# Reshaping a minibinder along the edge of a cupin sheet

Our target is a cupin domain-containing protein from Alicyclobacillus, and the sequence we use may represent just one domain of it. The site is an exposed beta-strand edge, together with the strands and loops around it.

Target sequence: MEVQRDTPERHHAKHTHPTHEILLIVSGSITFHLGEDDYVCTSGDRLYLLVNTLHASIAGEKGCLYVISIK

Starting minibinder, 78 residues: GLIVYHVVDKVFRTQADAERFAERVRRRVDELYRAPPPGKPAEDYANKAVFIRPSEGGRYRARALFRDRDLAEEFRRQ

The two are predicted to dock like this:
């Protein structure tokens, strides 16, 4: 389990993980780009990023605090 | 290339039920990735995400993304 704090508008370029990840958004917001669409996550949202899912993200104007669990 | 997802939206009464749905998706994806049906590449089962968020009336919405149309329909029927 890992806690991640992205500063405002912090960008993570497109990448994959060889593991399943479960993200719990604690505060702020973060937008995930998956395929051709954007998915905004805010506090209380959970995201299951399954193995080898290509994604990028950008934190919102207030940044984003989230917890990552690897399965 | 262009990645297009087939989307399945479901609403559950509890967070636990939404999480069980996401776990069913994970397990099924793992099965198909390891042993894909004839004529389908394993990669079609690798790029998946499930979003769970609070919804109206204390319910929870789960949104599952699939590259494979048949797999999406499998979960849509549930």
């Amino acid at each position: 389990m890992e806690v991640q704090r992205d500063t405002p508008e912090r960008h993570h370029a497109k990448h994959t993980h060889p593991t399943h990840e479960i993200l719990l958004i604690v505060s702020g917001s973060i937008t995930f780009h998956l395929g051709e669409d954007d998915y905004v996550c805010t506090s209380g949202d959970r995201l299951y990023l399954l193995v080898n899912t290509l994604h990028a993200s950008i934190a919102g104007e207030k940044g984003c605090l989230y917890v990552i669990s690897i399965k | 290339g262009l990645i297009v997802y087939h989307v399945v939206d479901k609403v559950f009464r509890t967070q636990a039920d939404a999480e069980r749905f996401a776990e069913r998706v994970r397990r099924r994806v793992d099965e198909l990735y390891r042993a894909p049906p004839p004529g389908k590449p394993a990669e079609d089962y690798a790029n998946k995400a499930v979003f769970i968020r609070p919804s109206e009336g204390g319910r929870y919405r789960a949104r599952a993304l699939f590259r494979d149309r048949d797999l999406a329909e499998e979960f849509r029927r549930q």

Let's get our bearings. The binder's second strand pairs, backbone to backbone, with target Arg46, Tyr48 and Leu50. Its first helix lies across target His20, Tyr48 and Leu50, while other binder side chains reach a patch around target Leu34 and Tyr39.

All structures and effects on binding here are computed, and none has been tested experimentally. Each trial makes substitutions in the best design so far, which we call the reference, and is compared with it.

## 1. Arg26Leu

We begin with Arg26Leu, which scores above the starting design. In the binder's helix, the arginine rests against target His20 and Leu50, with its positive charge close to that of target Lys71. Leucine keeps the packing without the charge, so relief of repulsion is a plausible explanation. Although binder Leu65 loses touch with target Leu34, this variant becomes the reference.

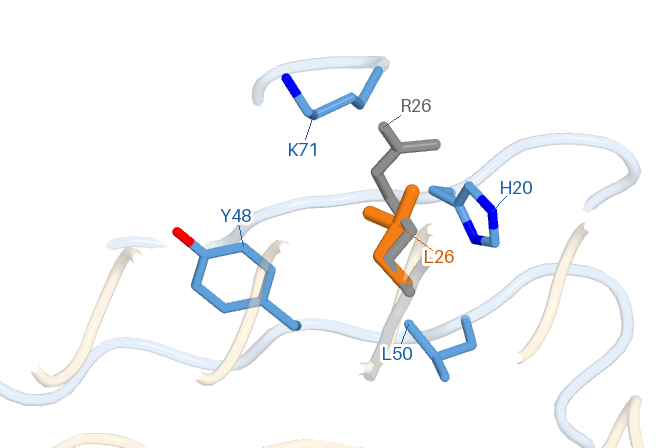
Arg26Leu beside target His20, Tyr48, Leu50 and Lys71, with the old side chain in gray, the new one in orange and target residues in blue. In every panel, a dashed line is a polar contact in that particular model; some don't hold up in repeat predictions, and the text doesn't count them.

## 2. Leu2Ala and Glu23Gln

Together, Leu2Ala and Glu23Gln are disfavored by the calculation. In the reference, binder loop residue Leu2 touches target Glu36, and helix residue Glu23 forms a salt bridge with target Lys71. The variant cannot be placed reliably, so its contacts are unknown. Shortening the leucine or neutralizing the glutamate could each be responsible, and we keep neither.

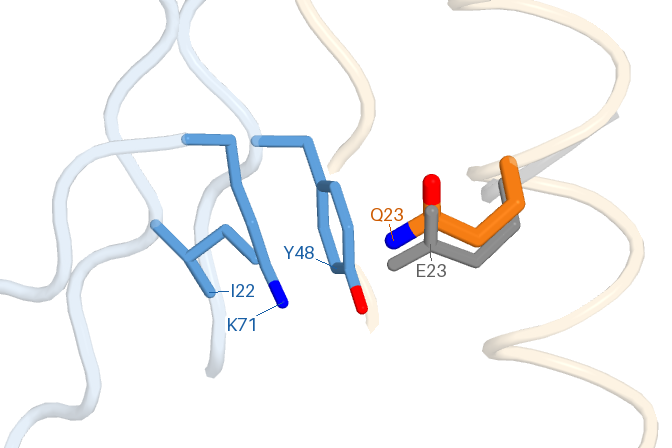
Glu23Gln with target Ile22, Tyr48 and Lys71.

## 3. Tyr5Met and Val25Met

With Tyr5Met and Val25Met, the design scores far above the reference. In the binder's helix, Val25 only grazes target Leu50, whereas the longer methionine settles against it. In the binder's loop, Tyr5 contacts target Leu34 and Gly35, and methionine retains only Gly35.

The surroundings adjust too. Binder Ile3 gains a backbone hydrogen bond to target Glu36, and binder Glu19 and Tyr33 gain packing against target Arg46 and Val51, respectively, while binder Ala46 loses its backbone bond to target Thr53. Better nonpolar coverage may contribute, but we cannot divide the credit between the substitutions. Both go forward.

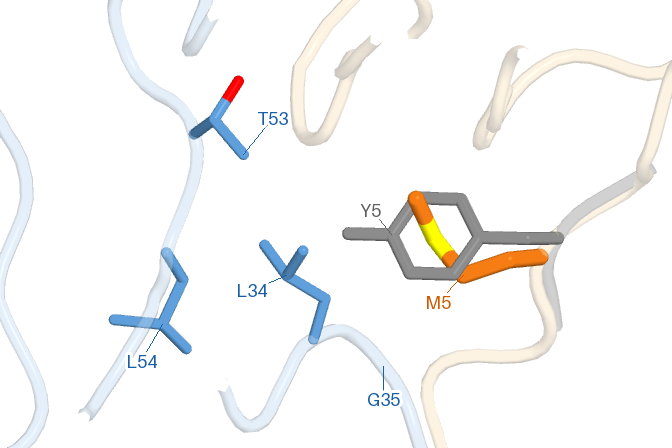
Tyr5Met with target Leu34, Gly35, Thr53 and Leu54.

## 4. Ala46Tyr and Ile52Pro

The pairing of Ala46Tyr and Ile52Pro scores far below the reference and is dropped. Binder Ala46 sits in a loop, just brushing target Asn52. Binder Ile52, in the pairing strand, shares a backbone hydrogen bond with target Arg46 and leans on target Tyr48. The variant has no dependable modeled position. Proline is the natural suspect, since it lacks a backbone amide hydrogen and fits strands poorly, but this trial alone cannot clear the tyrosine.

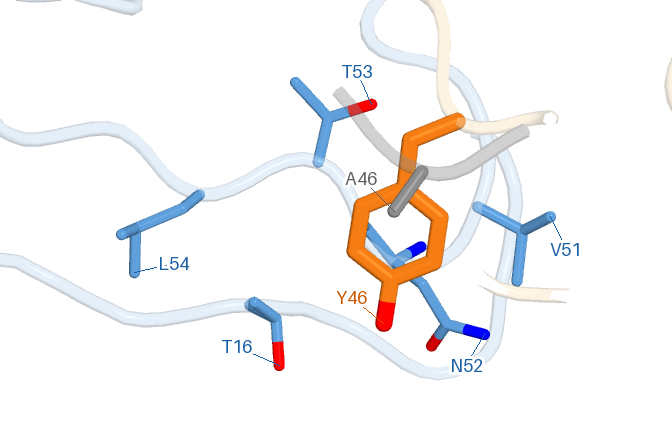
Ala46Tyr, laid onto the earlier design's pose, near target Val51, Asn52, Thr53 and Leu54.

## 5. Phe51Trp

Phe51Trp is strongly disfavored by the calculation. From the binder's pairing strand, the phenylalanine reaches into a largely hydrophobic patch formed by target Leu34, Tyr39, Cys41 and Leu47. With tryptophan, no convincing arrangement of the complex emerges. We can infer that the larger ring may not fit, and phenylalanine stays.

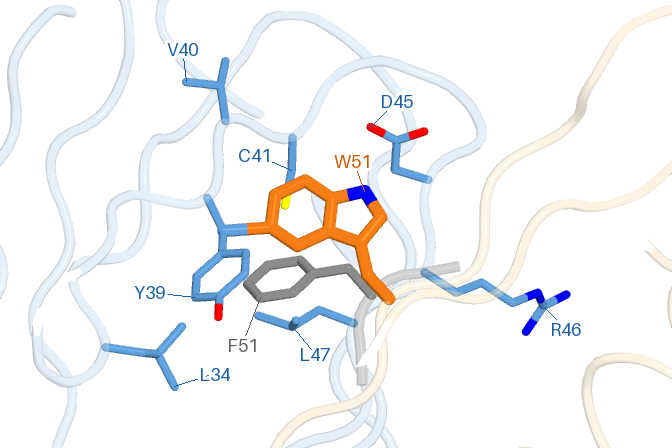
Phe51Trp among target residues including Leu34, Tyr39, Cys41 and Leu47.

## 6. Phe51Ile

At the same position, Phe51Ile scores about level with the reference. Isoleucine still meets target Tyr39 and Leu47, though it no longer reaches Leu34 or Cys41. An aromatic ring therefore seems dispensable: a smaller hydrophobic residue that suits a strand does about as well. The reference is unchanged.

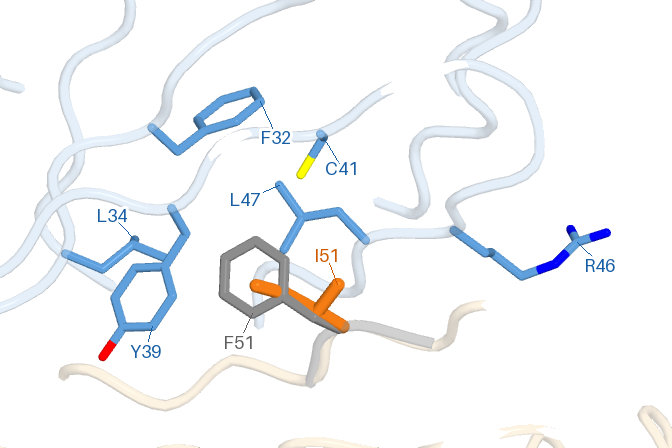
Phe51Ile with target Phe32, Leu34, Tyr39, Cys41 and Leu47.

## 7. Lys48Val

Lys48Val, also in the pairing strand, is favored by the calculation. Lysine and valine make the same contacts, packing against target Leu50 and hydrogen bonding through the backbone to target Leu50 and Thr53. Elsewhere, binder Ile3 trades its contacts with target Gly35 and Glu36 for Leu54, and binder Met25 leaves target Leu50.

These contacts don't readily explain the gain. One possibility is that valine, being beta-branched, helps hold the strand in its pairing shape. We carry Val48 forward.

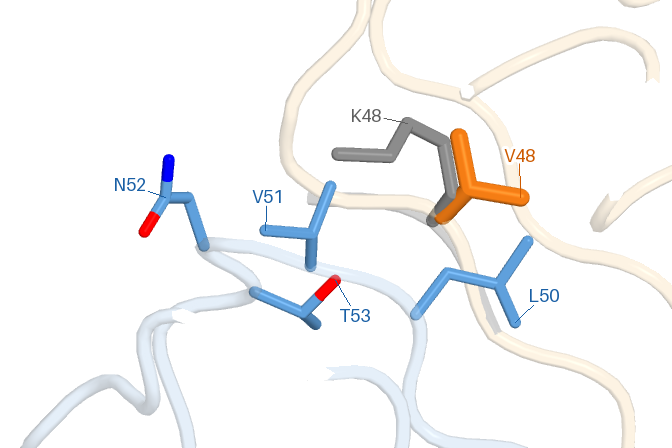
Lys48Val beside target Leu50, Val51, Asn52 and Thr53.

## 8. Phe51Gln and Leu65Ile

Combining Phe51Gln with Leu65Ile gives a design that scores far below the reference. Binder Phe51 by now touches target Phe32 as well as its earlier partners, and Leu65, on the binder's third strand, covers target Leu34 and Tyr39. The variant's placement is too uncertain to read. Burying a polar amide in this patch is probably costly, although the altered branching at position 65 could also matter. Both are discarded.

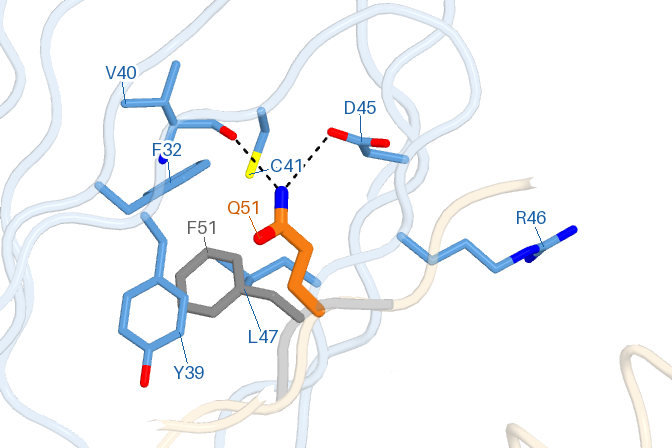
Phe51Gln near target Phe32, Tyr39, Cys41 and Leu47.

## 9. Asp30His

Asp30His is heavily disfavored. The aspartate, on the binder's helix, both hydrogen bonds to target His20 and packs against it, while the replacement histidine makes only glancing contact. A short, negatively charged acceptor appears to suit that target ring. Also lost are binder Ile3's packing with target Leu54, binder Glu23's hydrogen bond to target Tyr48, and binder Phe51's contact with target Phe32. We retain Asp30.

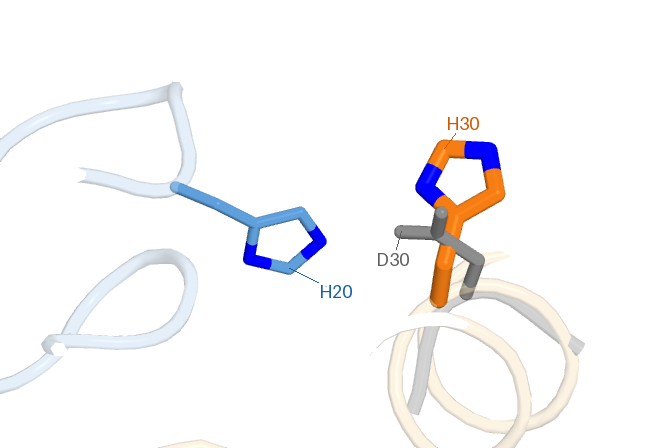
Asp30His next to target His20.

## 10. Ala22Val

Ala22Val makes essentially no difference to the calculation, so alanine remains. Either side chain extends from the binder's helix onto target Tyr48, and with valine, binder Ala49 picks up target Leu34. Notice that the same Ile3, Glu23 and Phe51 contacts disappear from the binder as in the previous trial. That suggests the large penalty there arises mainly at position 30 itself.

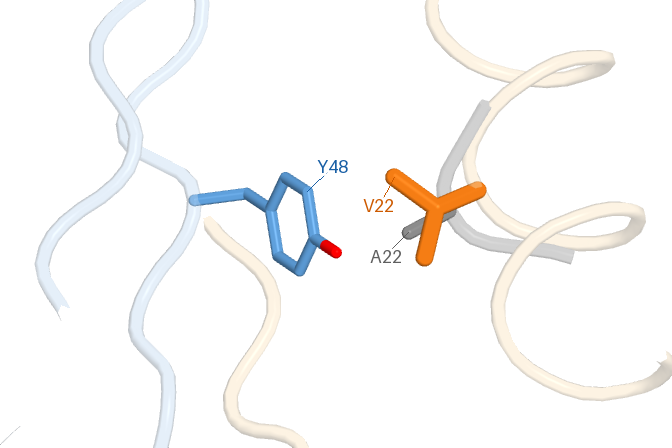
Ala22Val next to target Tyr48.

## 11. Leu26Phe and Leu65Asn

Leu26Phe together with Leu65Asn scores far below the reference. Binder Leu26 currently nestles among target His20, Leu50 and Lys71, while binder Leu65 lies against target Leu34 and Tyr39. We get no trustworthy pose for the variant. Phenylalanine might crowd the first site, or polar asparagine might serve the second poorly. We cannot separate these effects, and both leucines stay.

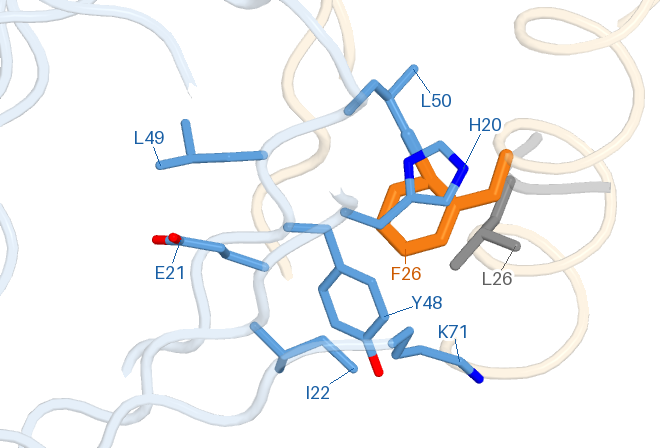
Leu26Phe among target residues including His20, Tyr48, Leu50 and Lys71.

## 12. Ile52Leu

Ile52Leu is neither favored nor disfavored, and is not adopted. Leucine preserves the strand's backbone hydrogen bond with target Arg46 and the packing against target Tyr48. Binder Pro54 gains contact with target Gly44, while binder Glu23 loses its bond to target Tyr48 and binder Leu26 parts from target Leu50. This position apparently accepts another aliphatic side chain of the same size.

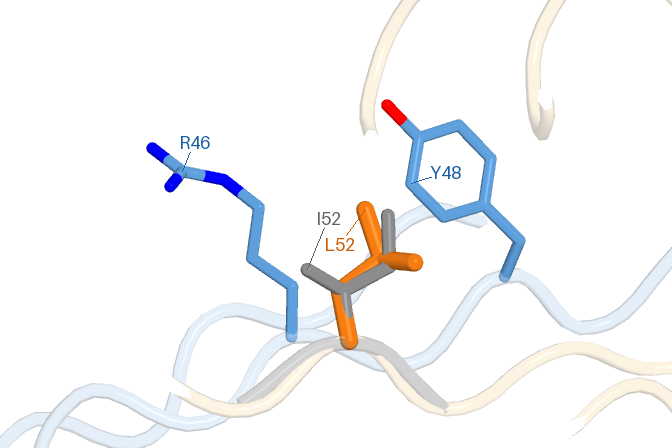
Ile52Leu with target Arg46 and Tyr48.

## 13. Ala46Tyr

On its own, Ala46Tyr scores about the same as the reference. Both residues touch target Asn52 from the binder's loop, and among other shifts, binder Tyr33 moves its hydrogen bond from target Asn52 to the backbone of Val51. Think back to trial 4: although the reference has since changed, this result points to proline as the likely cause of that drop. We keep alanine.

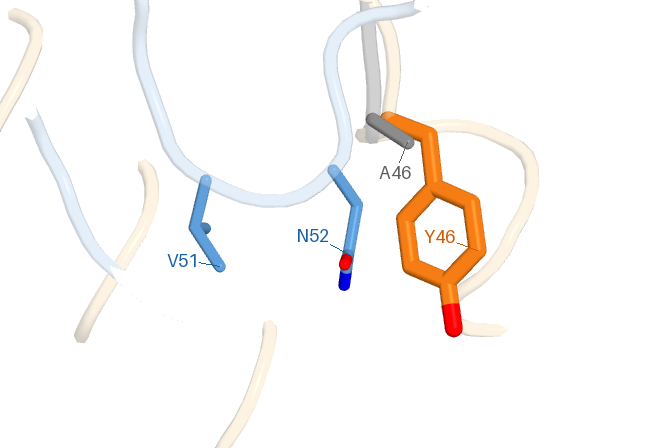
Ala46Tyr beside target Val51 and Asn52.

## 14. Val48Phe

Val48Phe scores below the reference. Phenylalanine maintains the backbone bonds to target Leu50 and Thr53, along with the packing against Leu50. However, binder Glu23 loses both its salt bridge to target Lys71 and its bond to target Tyr48, and binder Ile3 slips from target Leu54 to Gly35. The bulky ring may disturb how the rest of the binder sits. Valine stays.

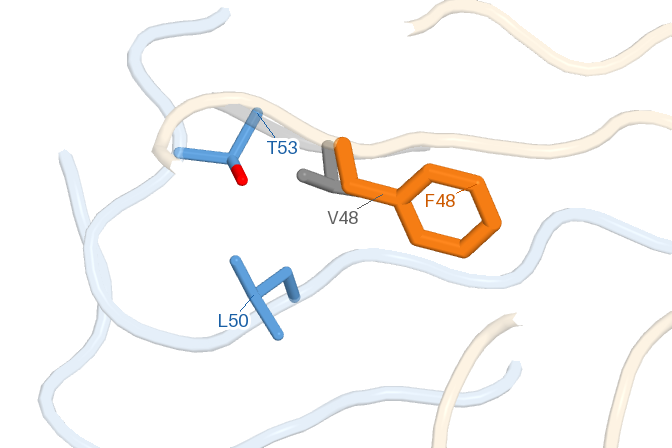
Val48Phe with target Leu50 and Thr53.

## 15. Ile52Arg

Ile52Arg is disfavored by a wide margin. Arginine contacts target Asp45, giving up both the packing against target Tyr48 and the backbone bond with target Arg46. Binder Leu2, Ile3 and Asp30 lose packing as well. A long, charged side chain seems to unseat this end of the strand, even with an acidic neighbor available, and isoleucine is retained.

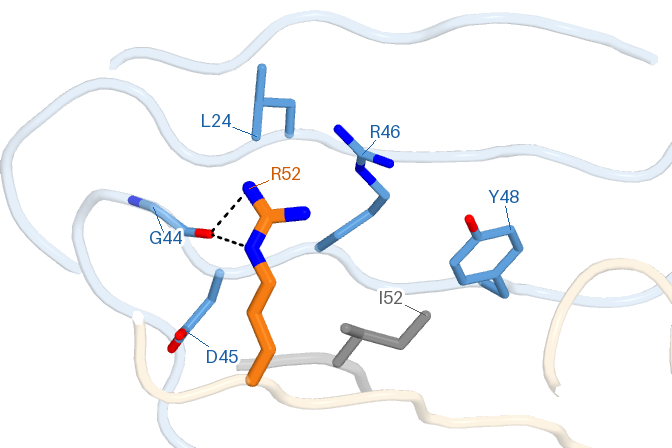
Ile52Arg near target Gly44, Asp45, Arg46 and Tyr48.

## 16. Ala22Leu

With Ala22Leu, the design scores below the reference and is set aside. Leucine, like alanine, contacts target Tyr48, and the surrounding changes largely resemble those seen with valine. One difference is that binder Val50 loses its own packing against that tyrosine. Perhaps the space between helix and target accommodates alanine or valine, while leucine begins to crowd its neighbors.

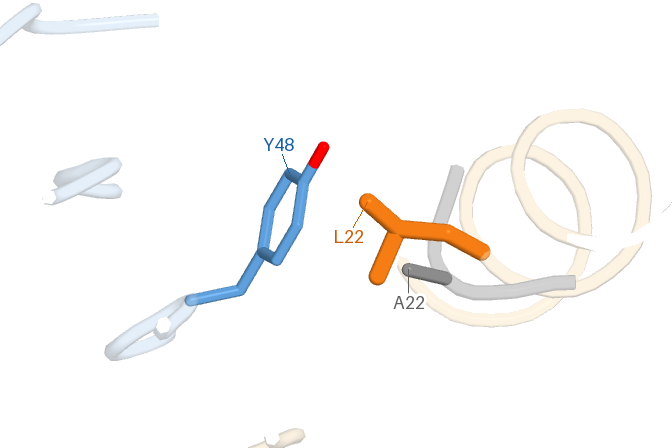
Ala22Leu next to target Tyr48.

## The resulting design

The best design overall is the one from trial 7, carrying Tyr5Met, Val25Met, Arg26Leu and Lys48Val. It scores far above the start, and its interface is predicted with confidence.

Final sequence: GLIVMHVVDKVFRTQADAERFAERMLRRVDELYRAPPPGKPAEDYANVAVFIRPSEGGRYRARALFRDRDLAEEFRRQ

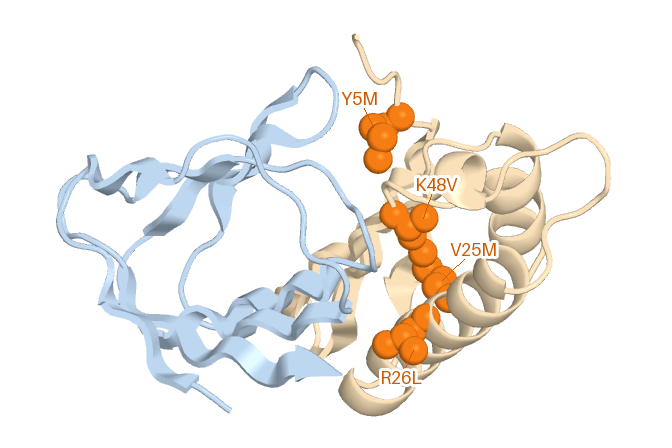
The whole final complex, with the target in pale blue, the binder in pale orange and side chains that differ from the start as orange spheres.

So what does this target want from a binder? The predictions favor an intact pairing strand, with binder positions 48, 50 and 52 bonded to the backbone of target Leu50, Tyr48 and Arg46. They prefer compact valine at 48 and accept isoleucine or leucine at 52. For the hydrophobic patch around target Tyr39, they favor phenylalanine or isoleucine at binder position 51, alongside Leu65, which is never varied alone.

On the binder's helix, they favor a small residue at 22, leucine over arginine at 26, and aspartate at 30 facing target His20. Binder Glu19, Glu23 and Arg53 form modeled salt bridges with target Arg46, Lys71 and Asp45, though their individual value is untested. The binder's methionines at 5 and 25 are favored as a pair, yet neither makes a clear target contact in the final model, so their role remains open.

The predictions argue against extra bulk in the form of leucine at binder position 22, phenylalanine at 48 or tryptophan at 51, and against histidine at 30 or arginine at 52. Less directly, because the evidence comes from paired substitutions, they also discourage proline in the pairing strand and polar side chains over the hydrophobic patch.